Interviewer: The target is a thioredoxin domain-containing protein from the Bacteroidota/Chlorobiota group, and the binder is a 67-residue minibinder.

Target sequence: MKLYSIIIFCFLLSFSSCTNTKKKQSSVNELEDVSDIEISEVKKSRVPSYNFEELSRFLTKQNDTTYVINFWATWCKPCIAELPAFEKLNAEAASRKVKVLLVSLDFPEKVENQVIPFLDRNGIKSDVILLDDADANSWIPKVDSTWSGAIPATLIYKKNTRKFYEQSFNYEELKTEVETFNK

Starting binder: ELMKIYRSKEEIRDVLKNADPDSDDYKDALAVVMSWYADKYGVDDINYDKPPEGFTEEDLDDILDDQ

Co-folded model of the target and the binder:
Amino acid sequence: MKLYSIIIFCFLLSFSSCTNTKKKQSSVNELEDVSDIEISEVKKSRVPSYNFEELSRFLTKQNDTTYVINFWATWCKPCIAELPAFEKLNAEAASRKVKVLLVSLDFPEKVENQVIPFLDRNGIKSDVILLDDADANSWIPKVDSTWSGAIPATLIYKKNTRKFYEQSFNYEELKTEVETFNK
Amino acid sequence: ELMKIYRSKEEIRDVLKNADPDSDDYKDALAVVMSWYADKYGVDDINYDKPPEGFTEEDLDDILDDQ
Repeated sequence: MKLYSIIIFCFLLSFSSCTNTKKKQSSVNELEDVSDIEISEVKKSRVPSYNFEELSRFLTKQNDTTYVINFWATWCKPCIAELPAFEKLNAEAASRKVKVLLVSLDFPEKVENQVIPFLDRNGIKSDVILLDDADANSWIPKVDSTWSGAIPATLIYKKNTRKFYEQSFNYEELKTEVETFNK
Repeated sequence: ELMKIYRSKEEIRDVLKNADPDSDDYKDALAVVMSWYADKYGVDDINYDKPPEGFTEEDLDDILDDQ
């Protein structure tokens, strides 16, 4: 008994010495990690869903990035036809200081069996979210007071400068408009 | 070209049952339904402007109930 206790105690002392250096810690202060994206923690989805109040945080960023917010749906033929222009712009995002965000207006039930498969089939690389807010008469004018609620529609903004487009784009048209936001 | 946003299946059904088939509202609602038809039956080359030969009101109801 005593022999084992002495040997174990010596090992514990060495181990205790190492343990005291511990891991302190990394706890309470990690909460400061959530910075620009204070949205709910459902970030595992390939296409996260937001109501309009949550979406509105994407529409009001105050940095040097030009934001290109495109409203579309998988059932909207003219929306789909213009997506290559937005994908090409997104591929140039770093050099142009732009951020492309595709906002799907598909029904929320269609994310897994229609929206995500569409994105994969078409090699869509831009960030995509779903707007899940049934009160469209309320949120459409909050995006832009001139919007009739038809798609495709695009908001381009940088800080407090913005322009809203109820139209389709080809790449040259889209690039030209984005360039007006560079000074 | 622009398309109306539809936020309920009942709105789509009402348009397809009651609107003028030559109206923009009808054409837009039909394109939505044709997109869902293509997904449901695995059709790669769907005509969004015209239902397939033999498309019935029962087919429409099945598609809308599936959504």

Where does the binder sit?

Designer: It covers the target's W75, C76 and P78 and neighbouring residues such as L105, F107 and I151, using its N-terminal loop and second helix. All structures and binding outcomes here come from evaluating modelled interfaces, not from measurement.

Interviewer: The binder's M3 rests against target W75, C76 and P78 and shares a backbone hydrogen bond with I151. What does M3S do?

Designer: Computed binding goes down, and the mutant has no reliable pose. Serine is probably too short and polar to cover that hydrophobic patch.

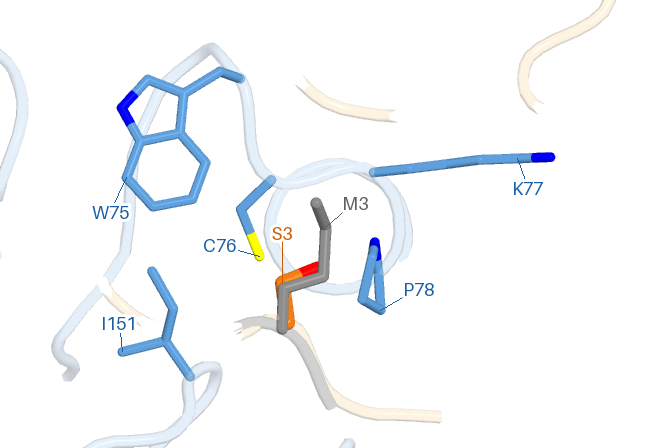
M3S beside target W75, C76, P78 and I151, with the old side chain gray, the new one orange and target residues blue. Here and below, any dashes link polar atoms that lie close in one sampled model; the text follows the consensus of the predictions, so the two can differ.

Interviewer: In the binder's second helix, V32 also leans on target W75. How about V32T?

Designer: It scores below the starting design and cannot be placed with confidence. Threonine keeps valine's shape but trades a methyl for a hydroxyl, which suggests that the tryptophan ring prefers a nonpolar neighbour here.

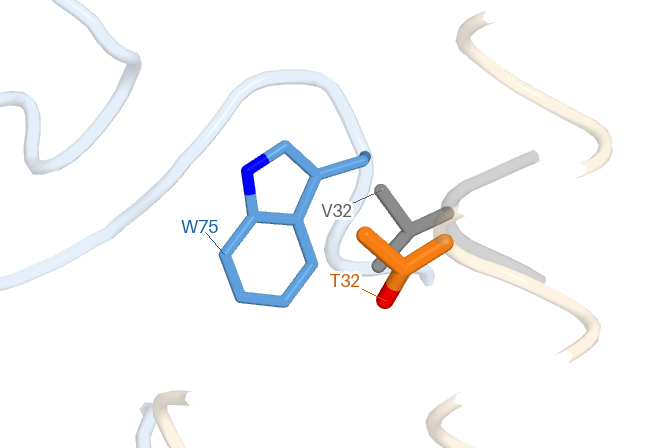
V32T next to target W75.

Interviewer: S8, in the binder's N-terminal loop, only grazes target F107. What happens with S8N?

Designer: Predicted affinity increases, so this mutant becomes the current lead. N8 makes no lasting contact with the target, and the contacts don't explain the gain.

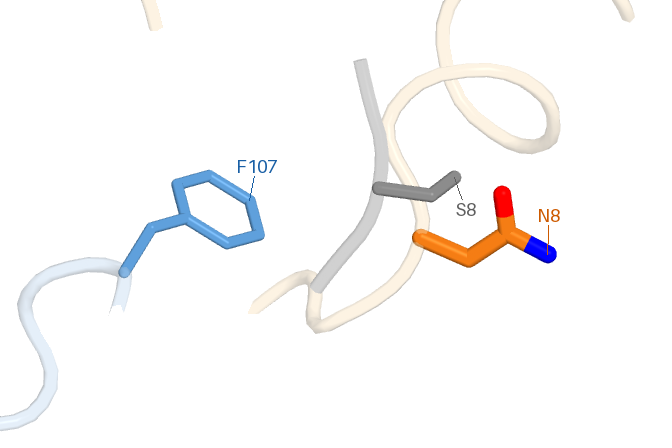
S8N with target F107.

Interviewer: In that lead, R7 hydrogen-bonds to the backbone of target L105 and lies against A134 and A136. What about R7L?

Designer: Computed binding goes down sharply, with no dependable pose. Leucine's side chain is shorter and cannot donate a hydrogen bond, and either difference could matter.

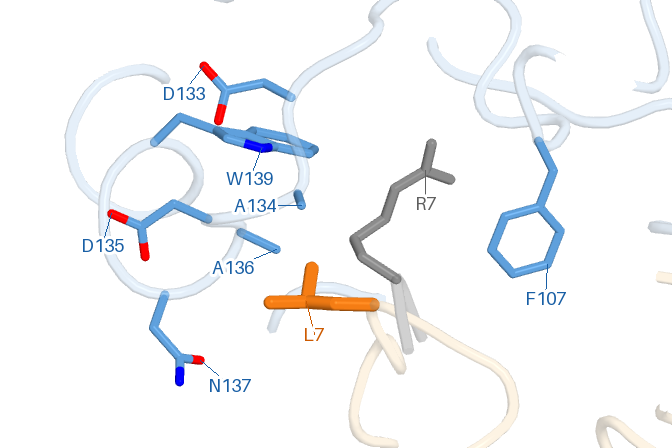
R7L overlaid on the earlier design's pose, near target F107, A134, A136 and W139.

Interviewer: And R7M, which puts a longer, unbranched chain in place of the same arginine?

Designer: It also scores far below the current lead, and its placement is uncertain. A flexible chain that could lie along the target's alanines is apparently not enough, which points to arginine's guanidinium group.

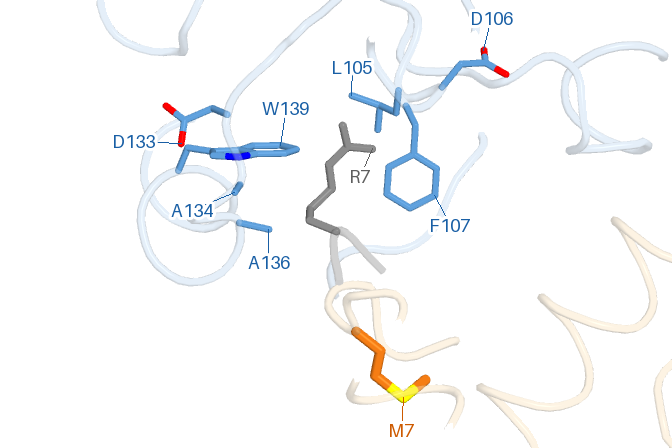
R7M superimposed on the earlier design's pose, near target L105, F107, A134 and A136.

Interviewer: The binder's D39, in the second helix, just brushes target Q114. How does D39E fare?

Designer: It is predicted to be neutral, so the lead still carries only S8N. The longer glutamate does form a hydrogen bond to Q114, but that bond may merely replace ones both partners make with water.

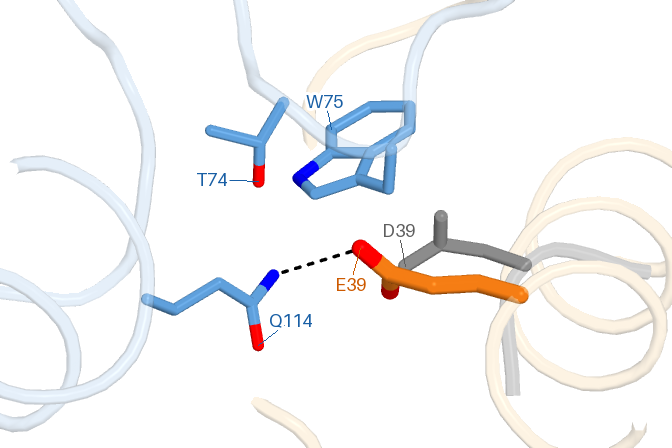
D39E with target T74, W75 and Q114.

Interviewer: D44, in a binder loop, has only a glancing contact with target K77. What does D44Q do?

Designer: Predicted affinity decreases. Q44 holds no consistent contact with the target. Removing the negative charge may weaken a longer-range attraction to the lysine, though so faint a contact is thin evidence.

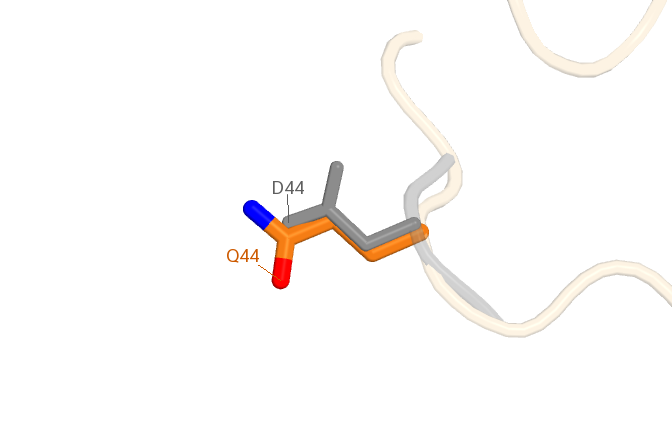
D44Q, with the earlier binder overlaid on the new pose and no target residue near enough to draw.

Interviewer: Back at the binder's N-terminus, L2 sits against target A150 and E166. What about L2T?

Designer: That substitution is predicted to be beneficial, making L2T+S8N the current lead. T2 keeps the contact with E166 and meets I151 in place of A150. Elsewhere, binder K9 gains a salt bridge with target E109, binder I12 meets target F107, and binder S35 hydrogen-bonds to target Q114. Binder I5 loses its packing and backbone hydrogen bond with target G149. A smaller, more polar residue may suit the spot beside the glutamate and let the helices settle against the target.

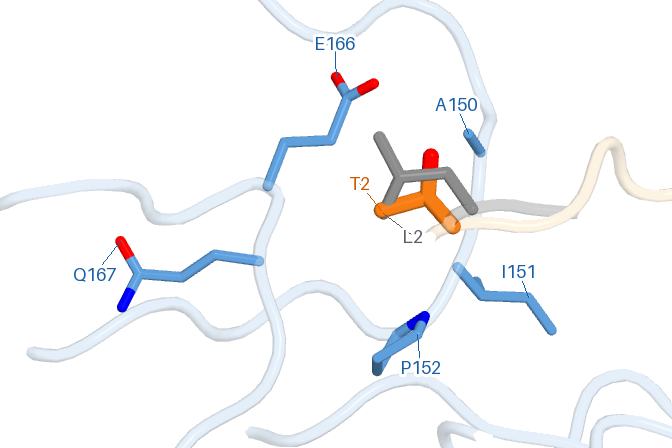
L2T among target A150, I151, P152, E166 and Q167.

Interviewer: The binder's Y6 makes only slight contact with target F107. What comes of Y6F, which removes its hydroxyl?

Designer: Predicted affinity decreases steeply. F6 still just skims F107. Binder E1 gains a hydrogen bond through the backbone to target S168, but binder I5 loses target W139, and binder K9 loses both F107 and the E109 salt bridge. The hydroxyl may help hold the loop and first helix in position, although the contacts at position 6 don't show how.

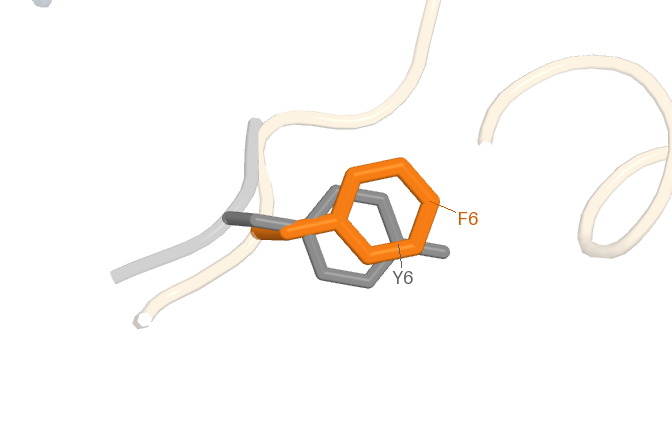
Y6F, with no target residue close enough to be shown.

Interviewer: Binder S35 lies against target W75 and hydrogen-bonds to Q114. How does S35F compare?

Designer: It scores far below the current lead, and no convincing pose emerges. Phenylalanine gives up the hydroxyl, and its ring is probably too large for the space beside W75.

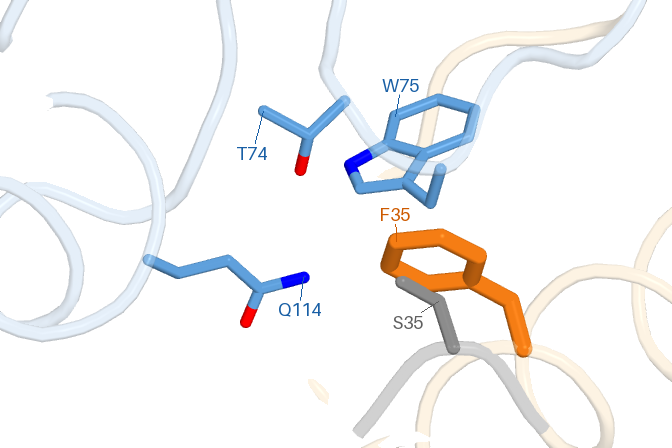
S35F beside target T74, W75 and Q114.

Interviewer: In the current lead, R7 only lightly contacts target F107, A134 and A136. What does R7K do?

Designer: Computed binding goes down a long way. K7 retains just a faint contact with F107, while binder K9 and I12 both come off F107 and the salt bridge to target E109 disappears. Positive charge alone seems insufficient. Arginine's reach and flat, hydrogen-bonding tip may help seat this whole segment.

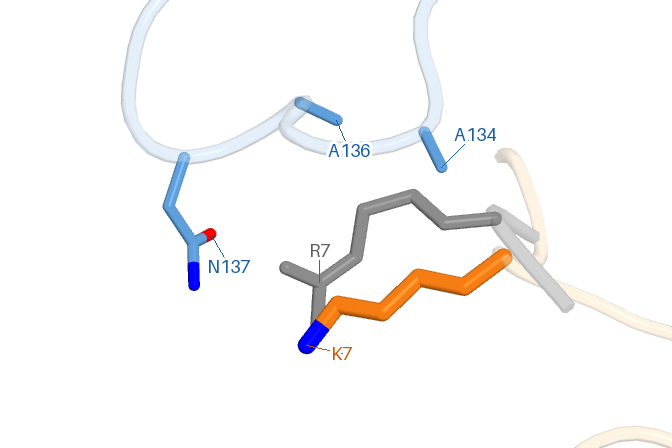
R7K near target A134, A136 and N137.

Interviewer: And R7Y, with an aromatic ring replacing that lightly engaged arginine?

Designer: It is predicted to be strongly deleterious, and the pose is unresolved. Tyrosine offers bulk and a hydrogen-bond donor, but has neither arginine's charge nor its shape. Together with leucine, methionine and lysine, it suggests a preference for arginine specifically.

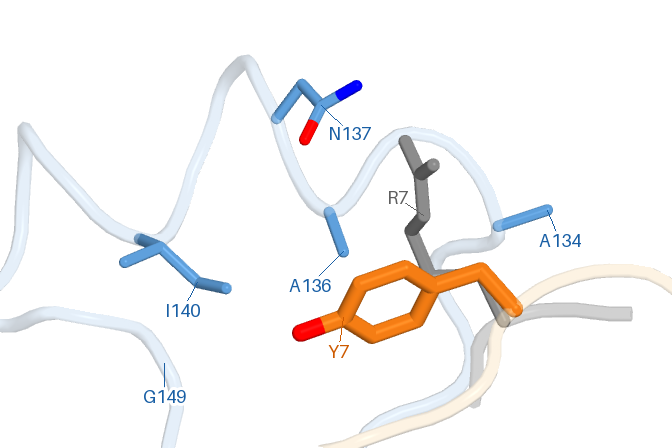
R7Y placed on the earlier design's pose, near target A134, A136, N137, I140 and G149.

Interviewer: Binder M3 still covers target W75, C76 and P78 and pairs with the I151 backbone. What about M3V?

Designer: Predicted affinity decreases greatly, leaving no trustworthy pose. Valine is nonpolar, but like serine it is short, so methionine's length and flexibility probably matter along with its hydrophobicity.

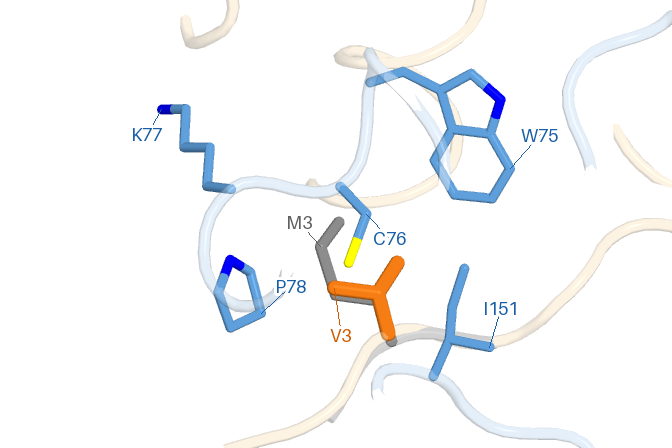
M3V beside target W75, C76, P78 and I151.

Interviewer: The binder's I5 nestles among target W75, L105, W139 and I151. How does I5W fare?

Designer: This mutant scores far below the current lead. W5 keeps those partners, adds target A136 and I140, and hydrogen-bonds with the backbones of L105 and G149. The pose shifts, giving binder R7 contact with target A134, and binder S35 and W36 new interactions with target W75. But binder K9 and I12 leave F107, and the E109 salt bridge breaks. The large ring appears to gain local contacts at the expense of the first helix.

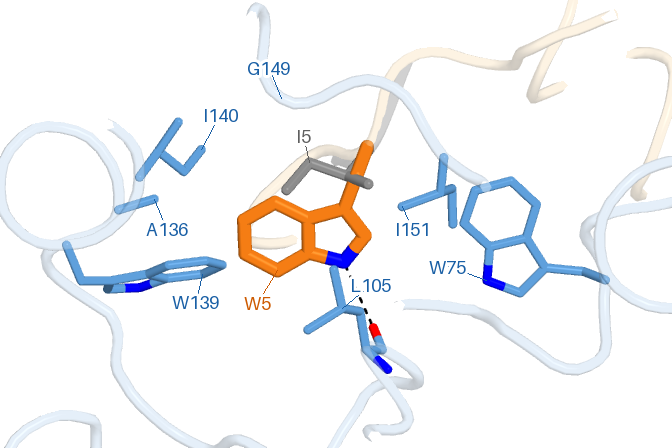
I5W among target W75, L105, A136, W139, I140, G149 and I151.

Interviewer: Next door, binder K4 is in marginal contact with target W75 and A150. What happens with K4Q?

Designer: Computed binding goes down heavily, and the mutant has no well-defined placement. Lysine's sparse contacts don't account for that. Its charge might help organise the loop, but that is a guess.

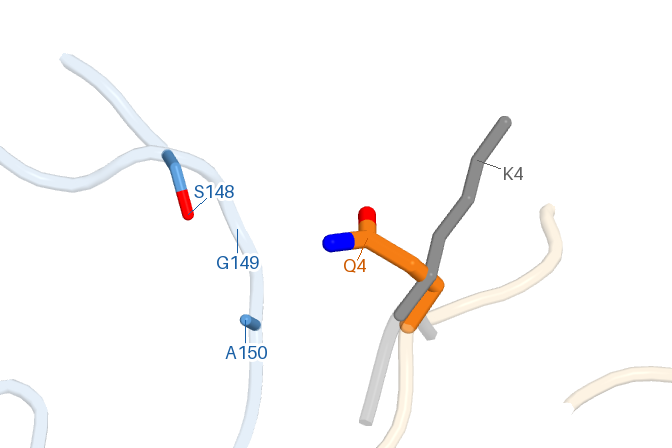
K4Q overlaid on the earlier design's pose, beside target S148, G149 and A150.

Interviewer: In the current lead, D39 just reaches target N113. What does D39N do?

Designer: Computed binding goes up, and the substitution is kept. N39 hydrogen-bonds to the backbone of N113 and rests against Q114. Binder Y48 gains contact with target W75, while binder W36 loses a hydrogen bond to Q114. Unlike aspartate or glutamate, asparagine is uncharged and can donate a hydrogen bond to a backbone carbonyl, which may explain why it helps where D39E makes no difference.

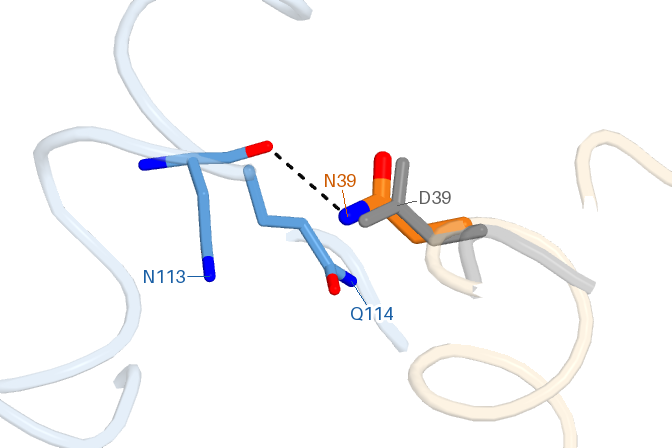
D39N with target N113 and Q114.

Interviewer: Which design comes out best overall?

Designer: L2T+S8N+D39N, which scores far above the starting design and has a confidently predicted interface.

Its sequence is: ETMKIYRNKEEIRDVLKNADPDSDDYKDALAVVMSWYANKYGVDDINYDKPPEGFTEEDLDDILDDQ

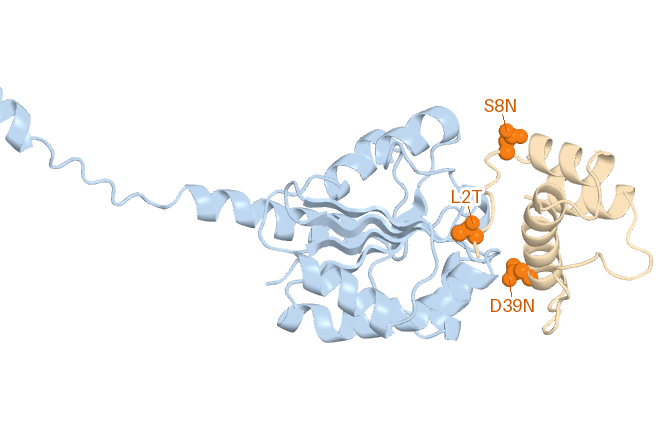
The whole final complex, with the target pale blue, the binder pale orange and the side chains of L2T+S8N+D39N as orange spheres.

Interviewer: So what does this target want from a binder?

Designer: The predictions favor well-fitted nonpolar contacts around the target's W75 and I151. On the binder, that means a long, flexible methionine at position 3 with its backbone paired to I151, a medium-sized isoleucine at 5 and a valine at 32. Binder Y48 adds to the cover on W75, as does a small serine at 35 that also hydrogen-bonds to target Q114. A second patch, target F107, takes binder K9, I12 and W36, with K9 bridging to target E109.

At the edges, they favor uncharged polar side chains: threonine at 2 beside target E166, asparagine at 39 beside target N113 and Q114, and asparagine at 8, for reasons that remain unclear. They also favor keeping binder K4, Y6, R7 and, less strongly, D44, however little these touch the target.

What they disfavor is shortening position 3, making 32 polar, or putting a large aromatic ring at 5 or 35. Extra contacts in one place are no guarantee of higher predicted affinity, especially when the first helix loses its hold on the target's F107 and E109.